The target is the bacterial phosphocarrier protein HPr, a component of the phosphotransferase system.

Target sequence: MTTEKILLASVNDVKDFVSAVTTANCDIDIAADRYVIDAKSIMGIFSLDLSKPLELRINSSDANEVDAVRQKISKFIIKD

Starting antibody Fv, with each chain numbered sequentially: VH: QVQLVQSGGEVKKPGASVKVSCKASGYTSTPSFISWVRQAPGQGLEWMGWIGFKTGYANYEQKFQGRVTMTTDTSTGTAYMELRSLTSDDTAVYYCARQPGPGIPKRREEPRNVWGQGTTVTVSS VL: DIQLTQSPDSLAVSLGERATINCKSSQSLFSSSRRENELAWYQQKPGQPPKLLIYWASTRNSGVPDRFSGSGSGTDFTLTISSLQAEDVAVYYCQQYRYDTITFGGGTKVDIK

Structure prediction before any mutation:
């Protein structure tokens, strides 16, 4: 399992993000506080507090598959 | 304890609109959505749609698209459902609820389920 | 759209006997990412809102008596009341929450024989 920190700041960010992750064959989750929801569920994401960074969980052991997901959602990843 | 308190019952004529309010009391800051469900006399439960409380993003059941508008007011902690172009088929009890859905915690011991008391809407000529 | 079909529409069961209610979904309710079947069961008594009994197909909600149990996976689900009590007379609904919409079953009325 690979994790990333993401920010989905607008409705359009959420729509673009879901479109990107829906193409992945692996399971992808978002963790926020005690909630874990399906990253491919637009209503699941819209039920969260989007004012805060979220933890993305890419459930794959295939490095190529993980890198493909990272590339698709790279603009949402928070860099320190 | 979180409670959902709904506005009082209403009698409407065909062609009118109704707007039902749903105030969350004891509710502070958890992420959530509000679901609207109605039940006609002697009938089953019919889901009308969801609205993300903080985002204001609504997803409506196809049957109600074009006739329903769901909104929230985060400053008062209140959700609203407006149903337009009423007919006698819209006579029902209308519930707001937090129920199992995509926002339910994955951990088994922490699900939330809160229903408002219901608002009776009667549509008669 | 996902359809949930409950059977039977009604049943009458003697006090202390087993009541069995079935719910069939037109599509699988199993979420591979959450590793759960996203089906809930509700009890509703006249003049009251629904009360959640079971979620994730088999997990009892807090405060629900042990005589209520849920089972099944994929498309076929069952609510069982192992020993019917007088207070269990109600209408029971299944509900899916696997997809971005919610669907309720048509309901099953449970009465005492």
């Amino acid at each position: 399992m690979t994790t990333e920190k993401i920010l989905l700041a607008s409705v359009n960010d959420v729509k673009d993000f879901v479109s990107a992750v829906t193409t992945a064959n692996c399971d992808i989750d978002i963790a926020a506080d005690r909630y874990v929801i399906d990253a491919k569920s637009i209503m699941g994401i819209f039920s969260l507090d989007l004012s805060k960074p979220l933890e993305l969980r890419i459930n794959s052991s295939d490095a190529n598959e993980v890198d493909a997901v990272r590339q698709k959602i790279s603009k949402f990843i928070i860099k320190d | 304890q979180v409670q959902l308190v709904q506005s009082g019952g209403e009698v409407k004529k065909p062609g009118a609109s109704v707007k039902v309010s749903c105030k969350a009391s004891g509710y502070t800051s958890t992420p959530s959505f509000i679901s609207w469900v109605r039940q006609a006399p002697g009938q089953g439960l019919e889901w009308m749609g969801w609205i993300g409380f903080k985002t204001g993003y609504a997803n409506y059941e196809q049957k109600f698209q074009g006739r329903v508008t769901m909104t929230t007011d985060t400053s008062t902690g209140t959700a609203y459902m407006e149903l337009r172009s009423l007919t006698s088929d819209d006579t029902a009890v209308y519930y707001c609820a937090r129920q199992p859905g995509p926002g339910i915690p994955k951990r088994r011991e922490e699900p939330r389920n809160v229903w408002g008391q219901g608002t009776t809407v009667t549509v008669s000529s | 759209d996902i359809q949930l079909t409950q059977s039977p529409d009604s049943l009458a069961v003697s006090l202390g006997e087993r009541a069995t209610i079935n719910c069939k979904s037109s599509q699988s309710l199993f979420s591979s990412s959450r590793r759960e079947n996203e089906l809930a069961w509700y009890q509703q008594k006249p003049g009251q809102p629904p009360k959640l009994l079971i979620y994730w197909a088999s997990t009892r909600n807090s405060g629900v008596p042990d005589r209520f149990s849920g089972s099944g996976s994929g498309t076929d689900f069952t609510l069982t009341i192992s020993s019917l009590q007088a207070e269990d007379v109600a209408v029971y609904y299944c509900q899916q929450y696997r997809y971005d919409t919610i669907t309720f079953g048509g309901g099953t009325k449970v009465d005492i024989k």

All structures and outcomes described here are computed by a model, and none has been measured.

## Mutant 1: Heavy 31 and 55, light 100

Swapping heavy proline 31 to leucine, heavy threonine 55 to isoleucine and light aspartate 100 to glutamate decreases predicted affinity. In the starting template, Pro31 (CDR-H1) rests against target Tyr35 and Leu48. Thr55 (CDR-H2) hydrogen-bonds to the backbone of target Phe46, while Asp100 (CDR-L3) bonds to target Ser41 beside the helical Ile42 and Met43.

Isoleucine lacks threonine's hydroxyl, and glutamate moves the carboxylate outward, so either could disturb a bond. The mutant cannot be placed reliably, leaving the cause open.

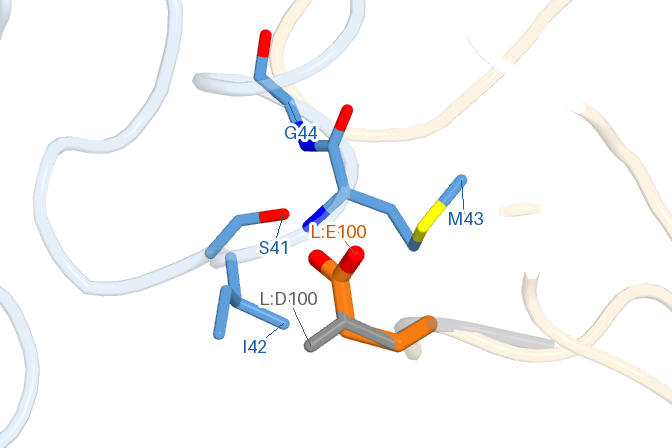
Light aspartate 100 to glutamate, overlaid on the template's pose near target Ser41 to Gly44, with the old side chain gray, the new one orange and target residues blue. Here and below, any dashes link polar atoms that lie close in one sampled model; a bond that most other predictions lack is treated as absent in the text.

## Mutant 2: Heavy 102, light 32 and 100

Heavy proline 102 to threonine, light serine 32 to tyrosine and light aspartate 100 to methionine give a much poorer predicted binder. The template's Pro102 (CDR-H3) lies against target Met43 and Gly44, and its Ser32 (CDR-L1) hydrogen-bonds to target Asp27. The swaps remove a rigid ring, enlarge a small polar residue and eliminate a carboxylate. With no dependable pose, these effects cannot be separated.

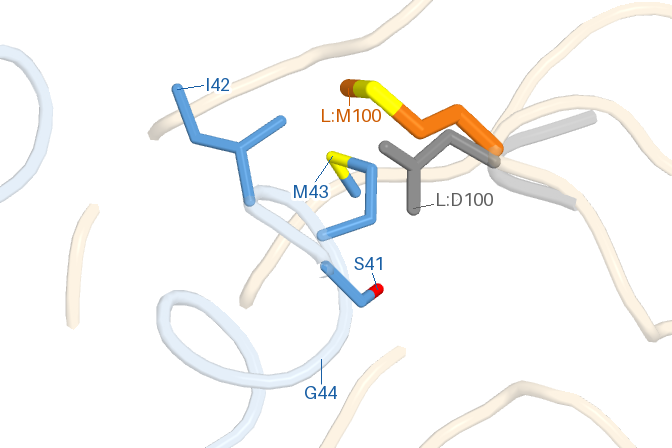
Light aspartate 100 to methionine, overlaid on the template's pose near target Ser41 to Gly44.

## Mutant 3: Heavy 31 and 106, light 98

Predicted affinity decreases with heavy proline 31 to asparagine, heavy lysine 106 to tyrosine and light arginine 98 to asparagine. In the template, Lys106 (CDR-H3) forms a salt bridge with target Asp29, and Arg98 (CDR-L3) grazes target Asp38. Losing positive charge opposite these acidic strand residues may be costly, although the new binding geometry is uncertain.

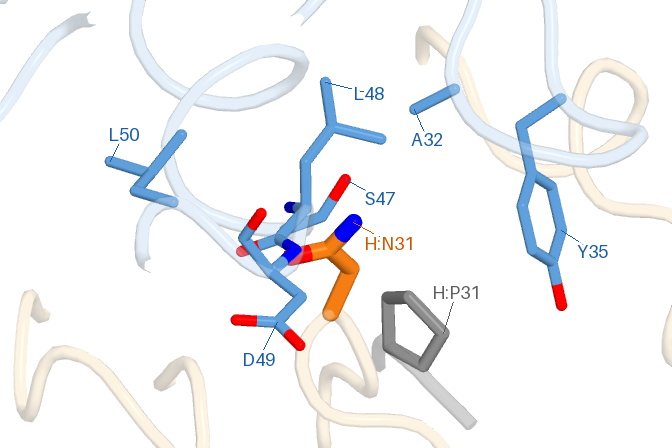
Heavy proline 31 to asparagine, overlaid on the template's pose near target Tyr35, Ser47 and Leu48.

## Mutant 4: Heavy 57, light 98

Changing heavy tyrosine 57 to arginine and light arginine 98 to tyrosine sharply decreases predicted affinity. Tyr57 (CDR-H2) covers target Val11 and Phe46 in the template. Arginine plausibly suits this hydrophobic patch badly, especially with target Lys15 nearby. However, the pose is unresolved, and the light-chain swap may also contribute.

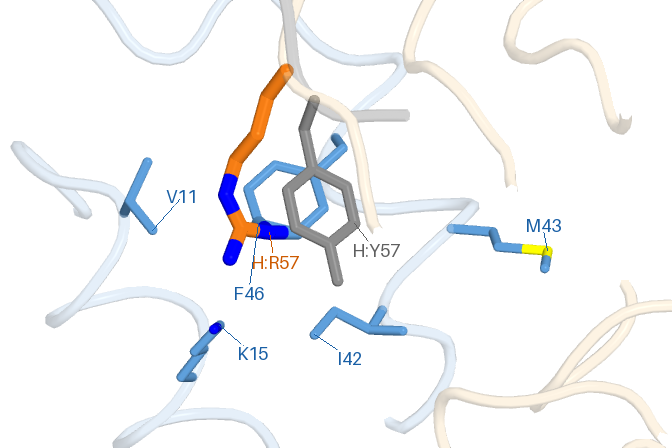
Heavy tyrosine 57 to arginine, with target Val11, Lys15, Ile42, Met43 and Phe46.

## Mutant 5: Light 100

Light aspartate 100 to histidine alone makes a much poorer predicted binder. No reliable pose emerges, but the single swap shows that this position is sensitive. A short, negatively charged side chain probably suits target Ser41 and the start of the adjoining helix, where backbone amides offer hydrogen bonds. That would also fit the glutamate and methionine mutants.

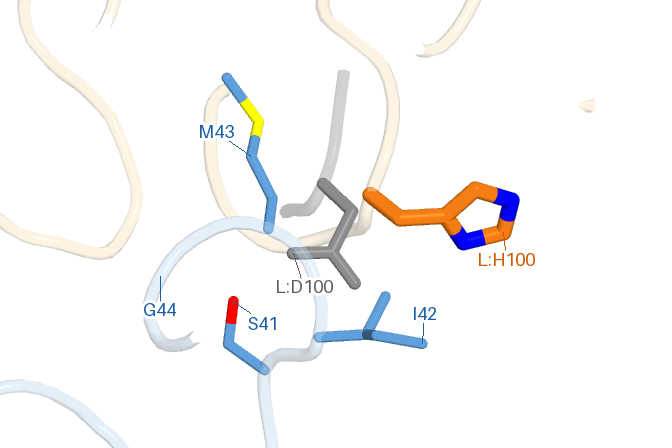
Light aspartate 100 to histidine, with target Ser41 to Gly44.

## Mutant 6: Heavy 55

With heavy threonine 55 to tyrosine, predicted affinity increases. Both residues contact target Phe46 and Leu50, but tyrosine bonds to the backbone of Leu50 instead of Phe46. Its ring likely covers these hydrophobic residues more fully while still supplying a hydroxyl.

Elsewhere, heavy Tyr57 reaches target Ile42 and light Arg98 forms a salt bridge with target Asp38, while heavy Phe33 leaves target Ser47. This mutant becomes the template.

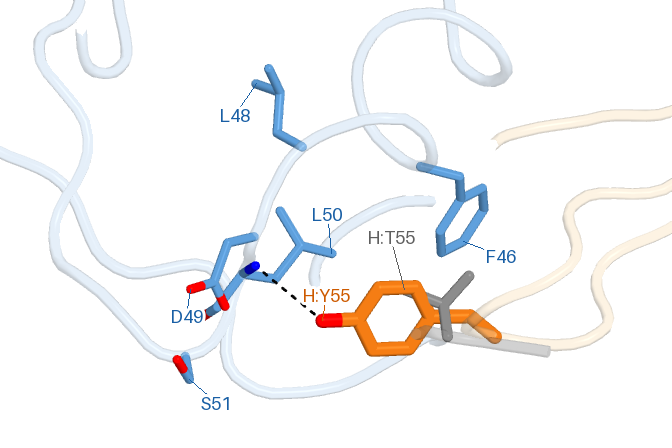
Heavy threonine 55 to tyrosine, with target Phe46 and Leu48 to Ser51.

## Mutant 7: Heavy 57, light 34

Heavy tyrosine 57 to phenylalanine and light arginine 34 to threonine yield a better predicted binder. Phe57 keeps the contacts with target Lys15, Ile42 and Phe46, suggesting that the hydroxyl is dispensable. In CDR-L1, Arg34 lay against target Asp38, whereas Thr34 only brushes target Val36.

Neighbouring light Ser33 shifts from target Asp27 to Val36 and Ile37 and bonds to the Asp38 backbone. The smaller residue may let the loop settle against this strand, though neither swap is tested alone. Both are carried forward.

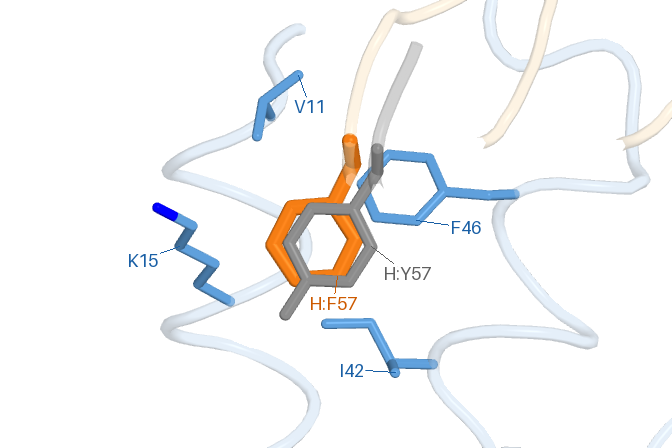
Heavy tyrosine 57 to phenylalanine, with target Val11, Lys15, Ile42 and Phe46.

## Mutant 8: Heavy 50 and 57

Swapping heavy tryptophan 50 to phenylalanine and heavy phenylalanine 57 to methionine greatly decreases predicted affinity. Position 50 (CDR-H2) keeps target Met43 but loses Phe46, and position 57 loses target Ile42. Both replacements are hydrophobic, so the loss may reflect thinner coverage of the helix.

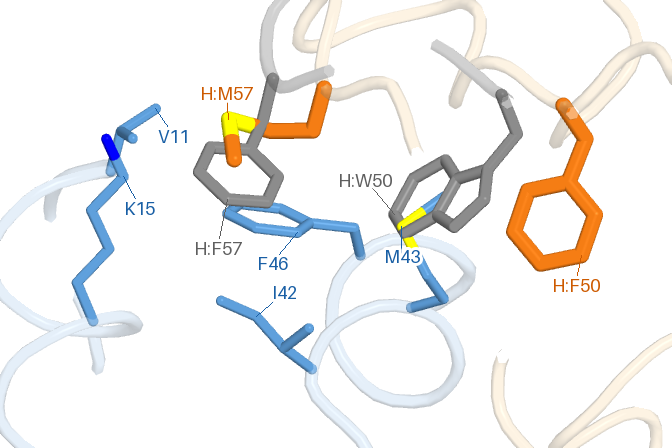
Heavy tryptophan 50 to phenylalanine and phenylalanine 57 to methionine, with target Ile42, Met43, Phe46 and nearby residues.

## Mutant 9: Heavy 102, 103 and 106

Heavy proline 102 to alanine, glycine 103 to phenylalanine and lysine 106 to serine, all in CDR-H3, leave predicted affinity essentially unchanged. Ala102 gives up the contact with target Met43, while Phe103 gains one with target Tyr35, perhaps in compensation. Lys106 already lacks a stable partner in this template, as does its replacement. The swaps are not kept.

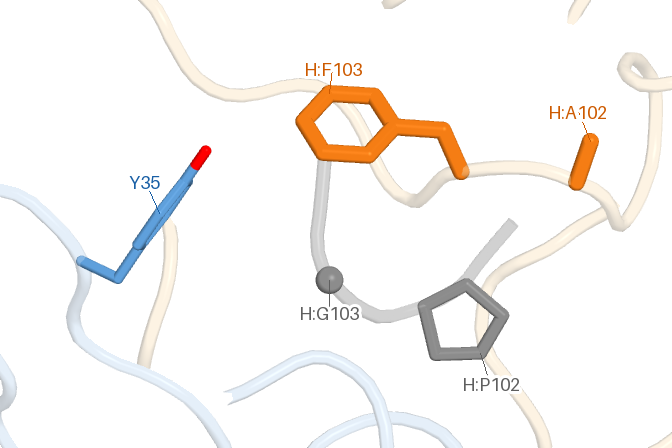
Heavy proline 102 to alanine and glycine 103 to phenylalanine near target Tyr35, with the template overlaid on the mutant's pose.

## Mutant 10: Heavy 31, 50 and 104

Heavy proline 31 to asparagine, tryptophan 50 to methionine and isoleucine 104 to leucine produce a better predicted binder. Pro31 no longer has a lasting contact in the template, and Asn31 just reaches target Ser47. Neither residue at 104 (CDR-H3) engages the target steadily. Met50 retains target Met43 but loses Phe46.

Heavy Phe57, heavy Asn59 and light Asp100 all gain contact with Met43, possibly because flexible methionine leaves them room. The contacts do not single out a cause, and all three swaps enter the template.

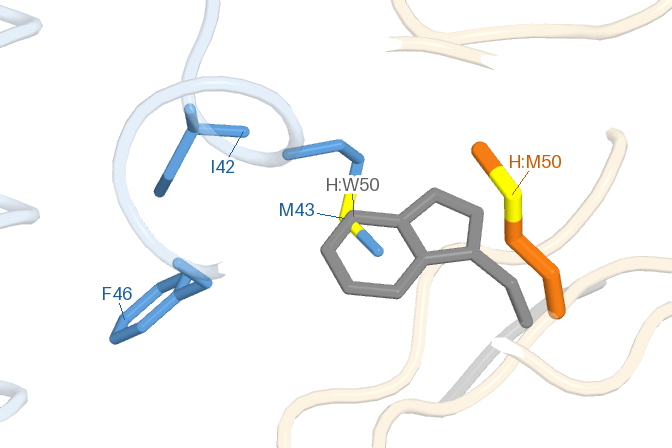
Heavy tryptophan 50 to methionine, with target Ile42, Met43 and Phe46.

## Mutant 11: Heavy 50 and 52

Predicted affinity increases with heavy methionine 50 to tryptophan and heavy glycine 52 to glutamine. The restored Trp50 spans target Ile42 and Met43. Where Gly52 (CDR-H2) made no stable contact, Gln52 lies against target Phe46 and bonds to its backbone.

These additions appear to outweigh the loss of heavy Phe57 and Asn59 from Met43, and of light Ser32 from target Asp27. The pair shares the credit and is carried forward.

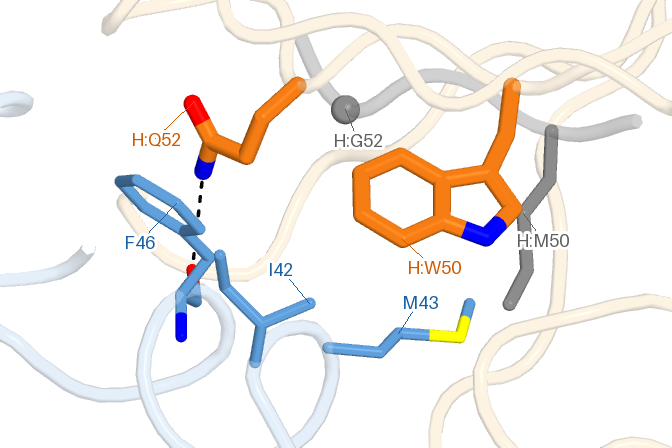
Heavy methionine 50 to tryptophan and glycine 52 to glutamine, with target Ile42, Met43 and Phe46.

## Mutant 12: Heavy 105 and 108, light 31

Heavy proline 105 to serine, heavy arginine 108 to glutamate and light serine 31 to histidine give a far poorer predicted binder. Both CDR-H3 positions lose target Tyr35, which Pro105 contacted and Arg108 hydrogen-bonded. Although Arg108 sat near the like-charged target Arg34, Glu108 finds no steady partner.

In CDR-L1, His31 meets target Asp38, which Ser31 did not. Light Ser33 stops packing there, and the salt bridge from light Arg98 disappears.

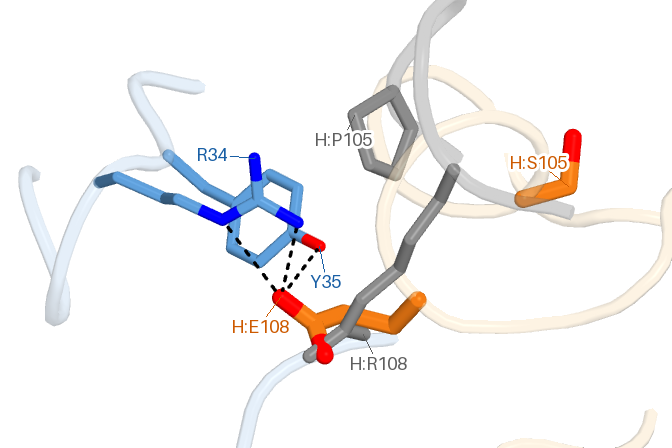
Heavy proline 105 to serine and arginine 108 to glutamate near target Arg34 and Tyr35, with the template overlaid on the mutant's pose.

## Mutant 13: Heavy 55 and 57, light 100

Changing heavy tyrosine 55 to leucine, heavy phenylalanine 57 to methionine and light aspartate 100 to valine decreases predicted affinity steeply. The swaps remove rings that flank target Phe46, along with a carboxylate that now bonds to target Ser41 and the backbone of Ile42 and Met43. Any of these losses could matter, and no trustworthy pose distinguishes them.

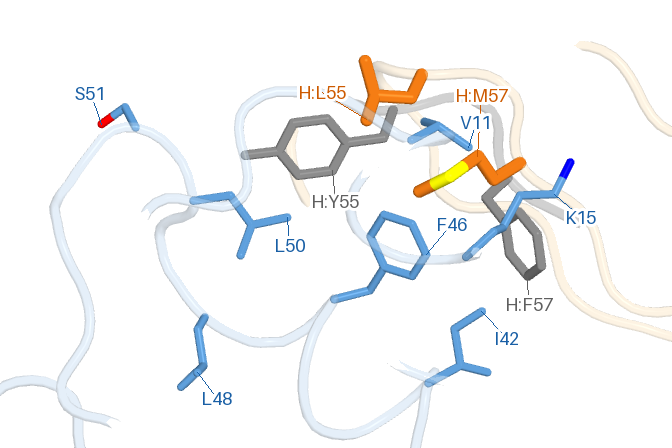
Heavy tyrosine 55 to leucine and phenylalanine 57 to methionine, overlaid on the template's pose near target Ile42, Phe46 and Leu50.

## Mutant 14: Heavy 33

Heavy phenylalanine 33 to asparagine makes a poorer predicted binder. Phe33 (CDR-H1) sits against target Met43, Phe46 and Ser47, whereas Asn33 only skims Met43 and Phe46. The small polar side chain probably leaves the helix underfilled, even though heavy Trp50 picks up Phe46.

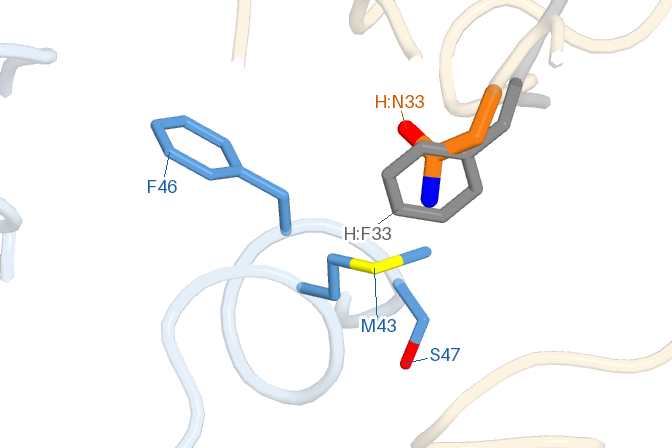
Heavy phenylalanine 33 to asparagine, with target Met43, Phe46 and Ser47.

## Mutant 15: Light 31

On its own, light serine 31 to histidine greatly decreases predicted affinity. His31 again contacts target Asp38, while light Arg98 loses its salt bridge and light Ser33 its backbone bond to that residue. Light Asp100 also stops packing against target Ile42. The ring seems to displace more useful interactions, which could account for much of the loss in mutant 12.

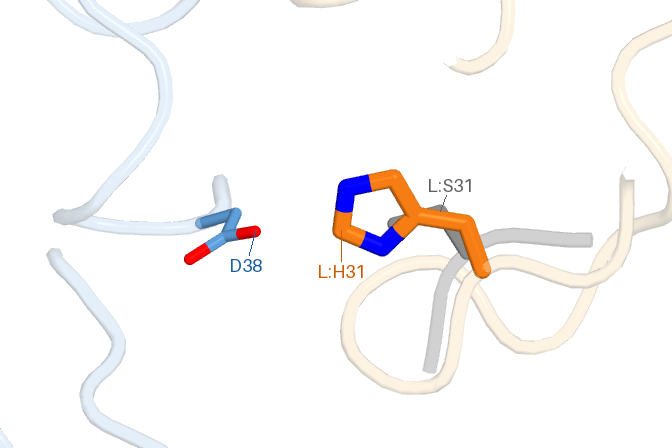
Light serine 31 to histidine, with target Asp38.

## What the target favors

Mutant 11 is the best design overall, and a far better predicted binder than the start. It carries heavy Asn31, Gln52, Tyr55, Phe57 and Leu104, plus light Thr34.

Final sequence: VH: QVQLVQSGGEVKKPGASVKVSCKASGYTSTNSFISWVRQAPGQGLEWMGWIQFKYGFANYEQKFQGRVTMTTDTSTGTAYMELRSLTSDDTAVYYCARQPGPGLPKRREEPRNVWGQGTTVTVSS VL: DIQLTQSPDSLAVSLGERATINCKSSQSLFSSSTRENELAWYQQKPGQPPKLLIYWASTRNSGVPDRFSGSGSGTDFTLTISSLQAEDVAVYYCQQYRYDTITFGGGTKVDIK

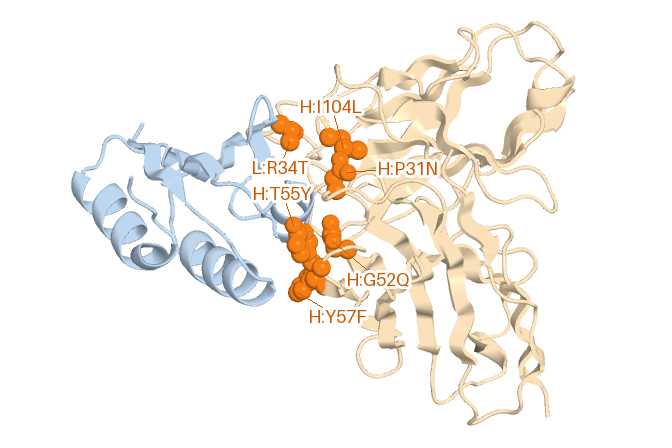
The final complex, with the target pale blue, the binder pale orange and side chains that differ from the start as orange spheres.

The predictions favor aromatic coverage of target Ile42, Met43 and Phe46, extending to Val11 and Leu50. Heavy Phe33, Trp50, Tyr55 and Phe57 supply it, with Gln52 adding a backbone hydrogen bond. Single swaps directly support the rings at 33 and 55, whereas position 50 also accommodates methionine in one combination.

On the light chain, the predictions favor aspartate at 100 for target Ser41 and the helix start, arginine at 98 for target Asp38, and small polar residues at 31, 33 and 34 beside the strand. Heavy Pro105 and Arg108 engage target Tyr35, although their separate value is untested. The changes to avoid are replacing light Asp100, crowding target Asp38 from light 31, and putting small polar or charged residues in place of the rings over the hydrophobic patch.